# Side-chain substitutions in a minibinder against a plant F-box protein

The target was an F-box domain-containing protein from Brassicaceae, possibly one domain of a larger protein. Its binding site combined β-strands with loops bearing aromatic and charged side chains.

Target sequence: MASMSMSSREKRRKRKREPTPASNPTPASTPRWSSPIPSLPYDLVLLCVTRVSRLYYPTLSLVSKSFRSLVSSPELYKTRSLFGFTESCLYVCSESLGGSADWYTLCRKPDKTLKSGSSGYALARVPVPNSPSSVFRKVVAVGSNIYNIAMPTFLSVLPRVSILDCKSHSWIEAPSLPVELHSFSASVVDHKIYVAGFDHRLMKNSFEVFDTQTRVWDSFSSDKREERIKEKSVSIDGKFHVVTNEGVLAYDPKQGKWDMVVGGMCGLMCSDDYCVIGNVLYSVYEGVFKWYDTERRTWRDLQGLVGLPNITRRREFIRLGDYGGKMVVFWVHVIWTYYKKIWCAEISLERRPDTSEIWGKVE

The 81-residue binder had three helices and a C-terminal strand that paired with a target strand.

Starting sequence: MIKELEDLYKKLVKEFKKNFKDEDKYLKQILKQFKIELREIKKIKDKKEKKYKEEVLMPELKYYLRFIKNGQNIYIVSANL

Modelled complex:
């Protein structure tokens, strides 16, 4: 155990700054040479950029060194938050064979070949330091940070936690999970990451929670549960839900209590993928999209979907995600060892109050 | 359990040959390591230690079988900025 202590290199990212430093902001005399647009004060350019979608920030970073510095600056993101201009920013982790990974963020290209009806989306690389082979990866987001929880292959004792700061695209290591879990689930409630799995050393279920503000692990439940924990979990209504061999258990952090969820929600675990969007659980199985109606305790078809590609063959699969309250659907075709093709679409979702149906519209 | 692990390993080797034509350097190393681990588990006399090793190896075999059969996964997540 003690010999598995890894000294991770702390990743540092130097911000590129203009050689001529920015001057103090004033109402009348902001220096031009520090501004990304010389005819405008720096603070005004910053305010304009806060209104620009982050989808275009990769493009802005190519315009000049001043814009590159601006779009990665902490001040920009503080200003966005202060004025309510925050947005959902999508990230994709693409595993290579053997568990290493490449990371990408969704962006929009200013491409002259893109016309109406095209998505216009592209994937911009996120720099990643050397990545060891991993098994059992879970990826969650809390605020502007993405948490990668993964078990390195063979002789691994504790799952490792890496944090991607989405503002700077820098990585840091966080304290490892305090128990050896080779199969687990993770979901976010508020600012905390809840993890459930089986501790093979103690031969019992383990329930651990990571406080992203203090960066400390703690246990959140005694091991009263004998149900076999599966690898799937979701957060709904402020409660951590985990699939077991006997159904879905829900943990309420405010009360510290577990309850068995009534109904057929666990049938979901035969699905190809699932996600929670706007506090509603969605799933897909063999190209059929459904949502779970908690009032009726049943899965219902997602209506209105036209123009989606068909899933036809082996080594094709669908992945679902929440993107600012819309559903993002990725179709993945793995062609050979290190090559895959990915298609994506964005689906807007609407609950219709007269029928209590949810309708999707491919955009 | 050791018989179940051996059956799973044989299935893993079969799927590797089917999907990668026995050509991937990293998977060959992984398969060799699994074979070694199975051999060592059979030698363990302490029943508690043997059961622990079996329980750890099972999910790793299943994990690589999924990757070999279905290909590499992707994960989708959104941050708020």

All structures and outcomes here were computed by a structure prediction model, and real binding may differ. Each mutant was built on, and compared with, the working design, meaning the best so far. Substituted residues belong to the binder, and their contact partners to the target.

## Y52→Q

Y52, in helix 3, hydrogen-bonded to target E180 and R201 and leaned on H200. Predicted affinity fell. Glutamine instead reached target E246 in a shifted pose, suggesting that tyrosine had helped position the helix.

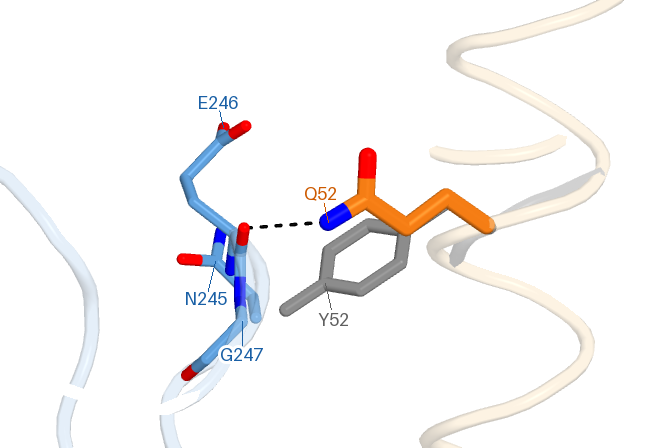
Y52→Q near target N245, E246 and G247, with the old binder overlaid on the new pose (old side chain gray, new orange, target blue). Only one of the repeated predictions is pictured each time, with dashes for its possible hydrogen bonds; the discussion ignores those that don't recur across predictions.

## K69→I

K69, in helix 3, only grazed target R315. Predicted affinity held steady, and lysine stayed. Isoleucine bonded to R315 through its backbone, so the side chain probably mattered little.

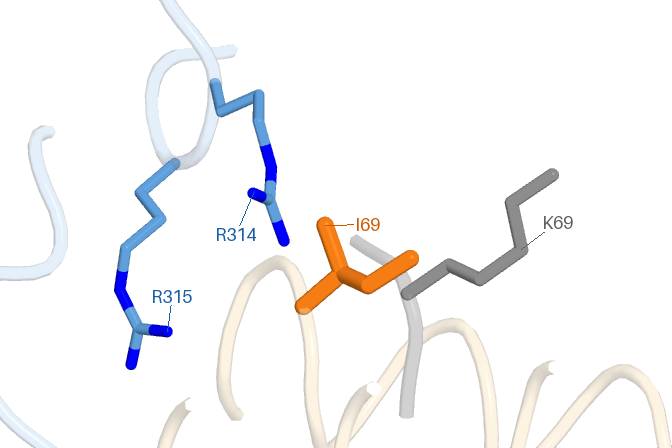
K69→I beside target R314 and R315.

## I74→L + N80→K

In the strand, I74 nestled among target V92, S94, R319, F330 and V332, while N80 shared a backbone hydrogen bond with G143. The pair lowered predicted affinity. Lysine kept that bond, but leucine lost the packing against V92, F330 and V332 while reaching I342. Isoleucine's shape may have fitted better, although neither substitution was tested alone.

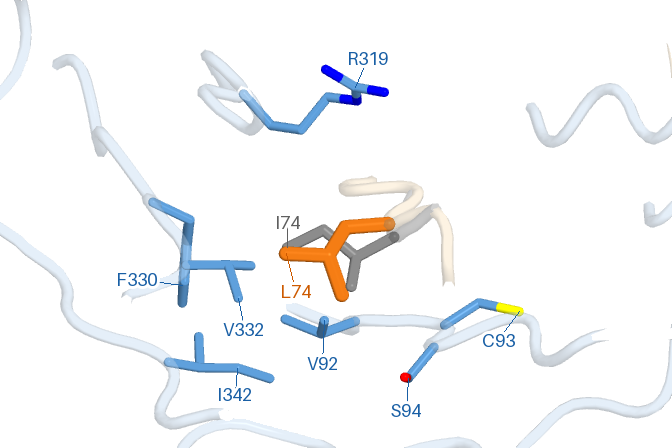
I74→L among target V92, F330, V332 and I342.

## N80→L

This mutant changed only N80, the backbone partner of target G143. Predicted affinity dropped. Leucine preserved the bond and added contacts with T86 and E87, so the contacts did not explain the decline.

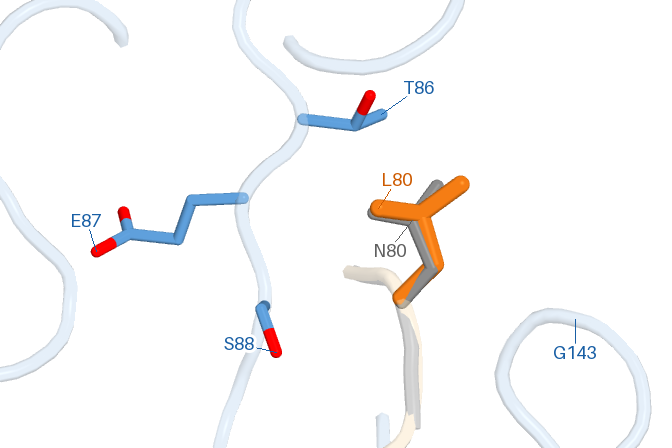
N80→L near target T86, E87 and G143.

## E55→N + N73→T

E55, in helix 3, rested on target H200, and loop residue N73 hydrogen-bonded to E95 and R319. The result was a fall in predicted affinity. Threonine kept both bonds, whereas N55 had no stable partner. Losing the H200 contact was a plausible but unisolated cause.

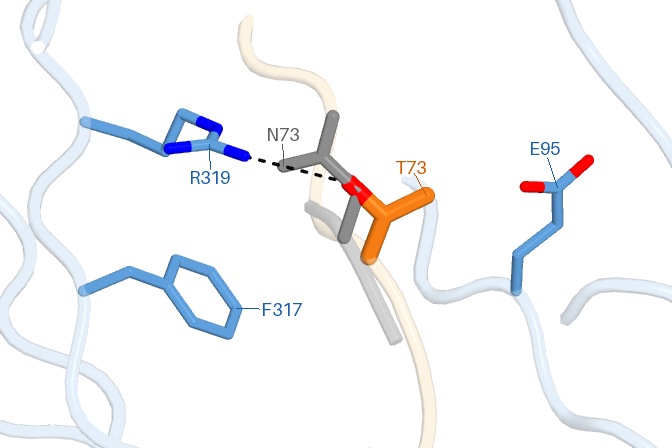
N73→T with target E95, F317 and R319.

## N19→Q + G71→I

N19, in helix 1, hydrogen-bonded to target R314, and loop residue G71 brushed R315 and V334. Predicted affinity declined. The longer glutamine lost the bond, and isoleucine found no lasting contact. Either the missing bond or reduced loop flexibility could have been responsible.

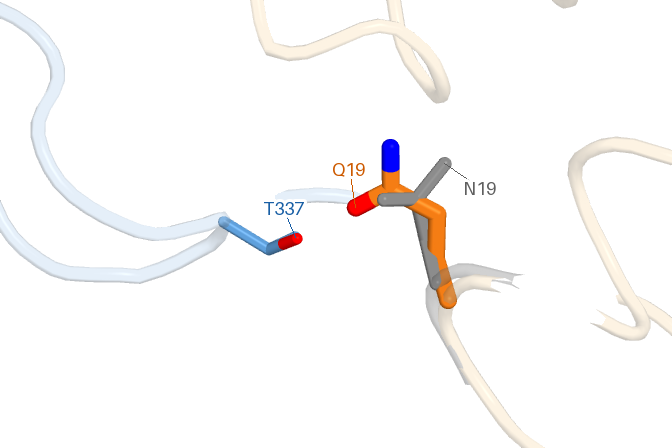
N19→Q near target T337, with the old binder overlaid on the new pose.

## Y63→H

Y63, in helix 3, hydrogen-bonded to target E95 and touched V135. Predicted affinity rose, and this mutant became the working design. Histidine lay against F136 and M151 and hydrogen-bonded to E231. Its smaller polar ring apparently suited this mix of hydrophobic and acidic neighbours.

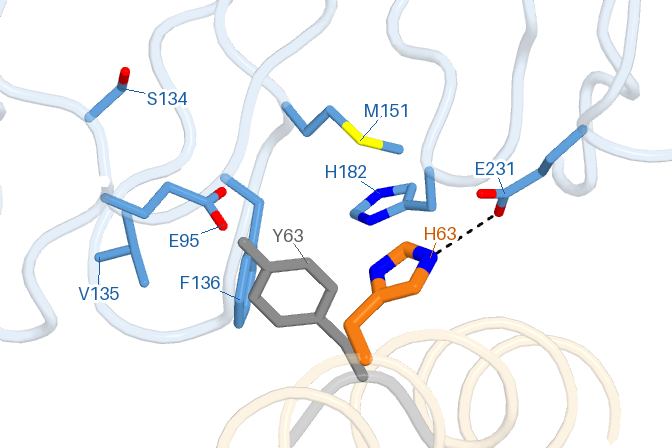
Y63→H among target E95, V135, F136, M151 and E231.

## E60→D + Y64→W

In helix 3, E60 touched target T153 and bonded to the F154 backbone, while Y64 contacted L97, V135 and F136. Together the substitutions raised predicted affinity, and both were carried forward. Aspartate kept its backbone partner and added a hydrogen bond to H182. Tryptophan covered V135 and F136 and bonded to T153. Either new bond may have helped.

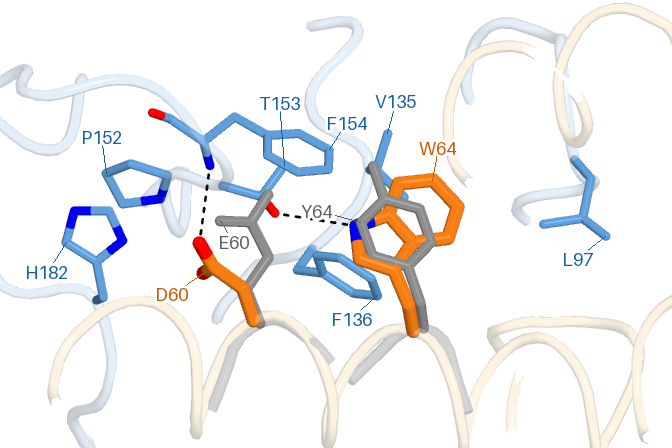
E60→D + Y64→W with target V135, F136, T153, F154 and H182.

## E37→D + S78→D

E37, in helix 2, lay against target F154, and strand residue S78 bonded to the D322 backbone. Predicted affinity went down. The shorter D37 scarcely reached F154. D78 formed new hydrogen bonds, including one to S88, but sat beside the negatively charged D322. Repulsion or lost packing may have outweighed those bonds.

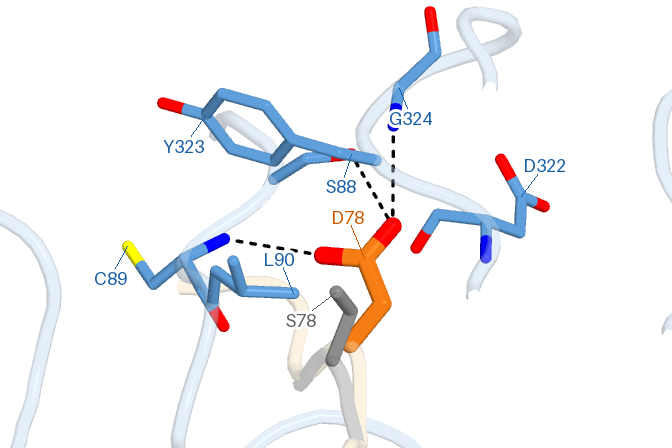
S78→D near target S88, C89, D322 and G324.

## V77→F + N80→S

Strand residue V77 fitted against target V139, V140, A141 and I146, while N80 paired with G143. This mutant had lower predicted affinity. Backbone pairing survived at both positions, but phenylalanine left V140 and A141 and reached C93 and W103. The ring may have been too bulky, though every mutant replacing N80 also lost ground.

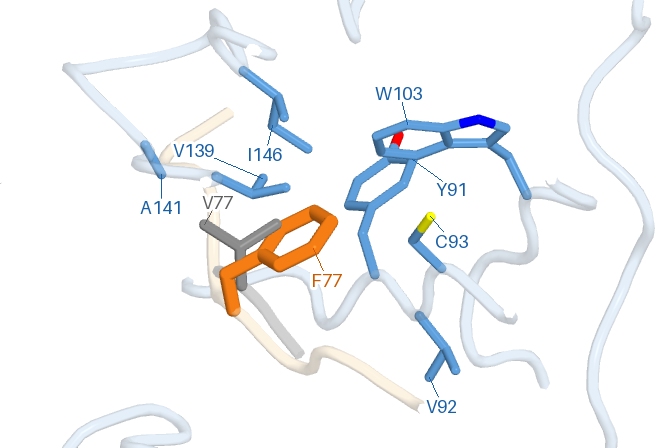
V77→F among target Y91, W103, V139, A141 and I146.

## E55→L + G71→A

In the working design, E55 touched target H200 and M203 and formed a salt bridge with R228, while G71 skimmed R315 and V334. Predicted affinity fell sharply. Leucine retained only M203, and alanine lightly touched S96 and L97. Lost contacts at position 55 were a possible cause, as was a loop that needed glycine's flexibility.

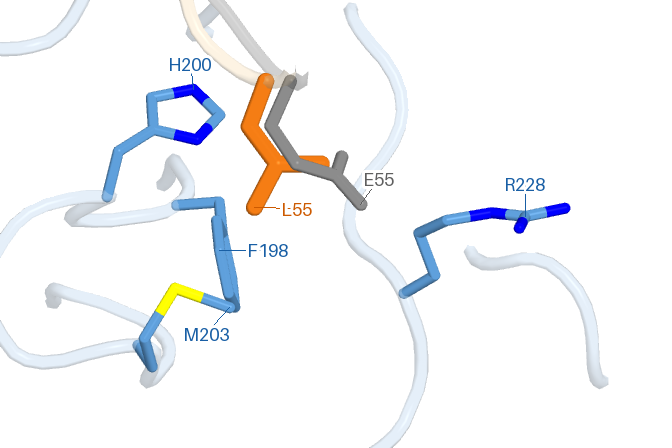
E55→L near target H200, M203 and R228.

## H63→M + Y75→D

H63 engaged target F136, M151 and E231, and strand residue Y75 lay across C93, R137 and V139. A large drop in predicted affinity followed. Methionine kept only F136, while aspartate maintained backbone pairing but lost the packing against C93. Removing either ring, or histidine's bond to E231, could have been costly.

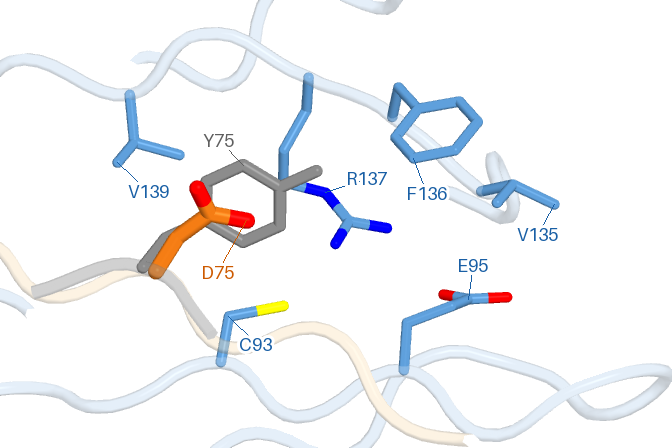
Y75→D beside target C93, E95, R137 and V139.

## Y52→E + S78→I

Y52 contacted target E180, H200 and R201, and S78 bonded to the D322 backbone. Predicted affinity was essentially unchanged, so neither substitution was kept. Glutamate retained only H200, while isoleucine settled against S88, L90 and G321. A loss at one position may have offset a gain at the other.

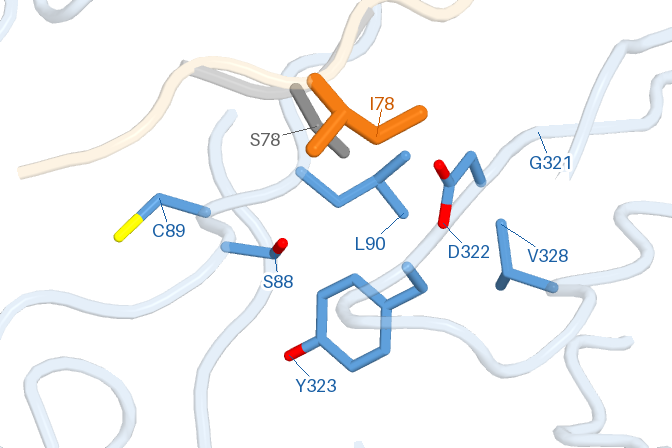
S78→I near target S88, L90, G321 and D322.

## N70→R + Q72→M

N70, ending helix 3, touched target F317, and loop residue Q72 hydrogen-bonded to S94, K340 and the E95 backbone. Predicted affinity stayed about level, leaving the working design unchanged. Arginine kept F317 but approached the positive R319. Methionine met F317, V332, V334 and K340, perhaps compensating for lost hydrogen bonds with nonpolar contact.

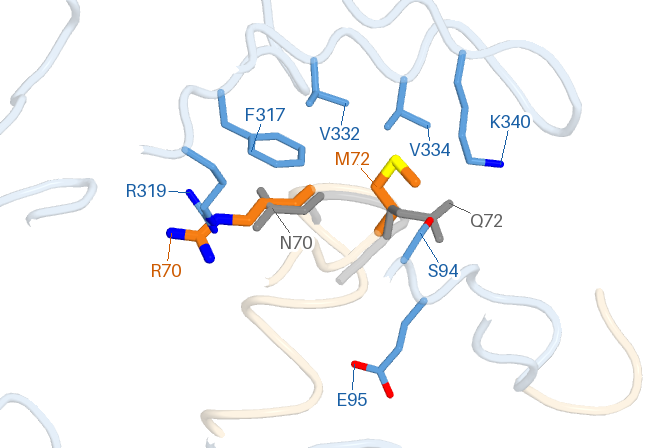
N70→R + Q72→M with target F317, R319, V332, V334 and K340.

## E55→S + P59→V

E55 contacted target H200, M203 and R228, while P59, a helical turn away, made only glancing contact with H182, S183 and H200. Predicted affinity rose, and both substitutions were kept. Serine hydrogen-bonded to H200, and valine sat against H182 and S183. These contacts, or removing proline from the helix, may explain the gain, which came despite losing the R228 salt bridge.

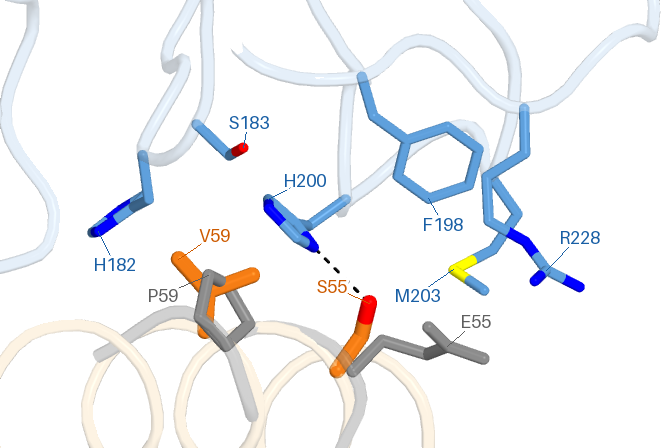
E55→S + P59→V near target H182, S183, H200 and R228.

## E55→S + P59→V + E60→D + Y63→H + Y64→W

The best design combined these five substitutions, all in helix 3. Its predicted affinity was far above that of the start, and its interface was modelled with confidence.

Final sequence: MIKELEDLYKKLVKEFKKNFKDEDKYLKQILKQFKIELREIKKIKDKKEKKYKESVLMVDLKHWLRFIKNGQNIYIVSANL

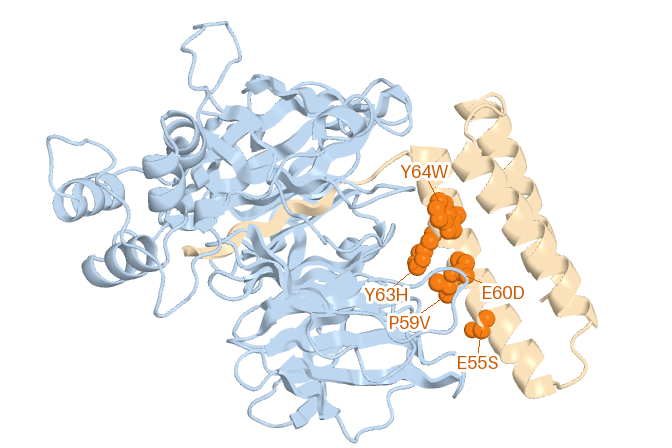
The final complex, with the target pale blue, the binder pale orange and the substituted side chains as orange spheres.

## What the target wanted from a binder

The predictions favored keeping the binder strand paired along target E87 to E95, with binder I74, I76 and V77 supplying branched hydrophobic side chains and Y75 a ring. Binder helix 2 gathered around target F154, and binder Y52 reached target E180, H200 and R201.

On helix 3, they favored a small polar residue at 55 for target H200, valine at 59 for H182 and S183, and a short acid at 60 for the F154 backbone. Rings able to hydrogen-bond suited positions 63 and 64, beside target F136. Only the benefit of H63 was isolated, since the others came in pairs.

The predictions argued against Y52→Q and N80→L. With less certainty, paired substitutions also cautioned against replacing binder G71, reshaping I74, enlarging V77, removing the rings at 63 and 75, or placing an acid beside target D322.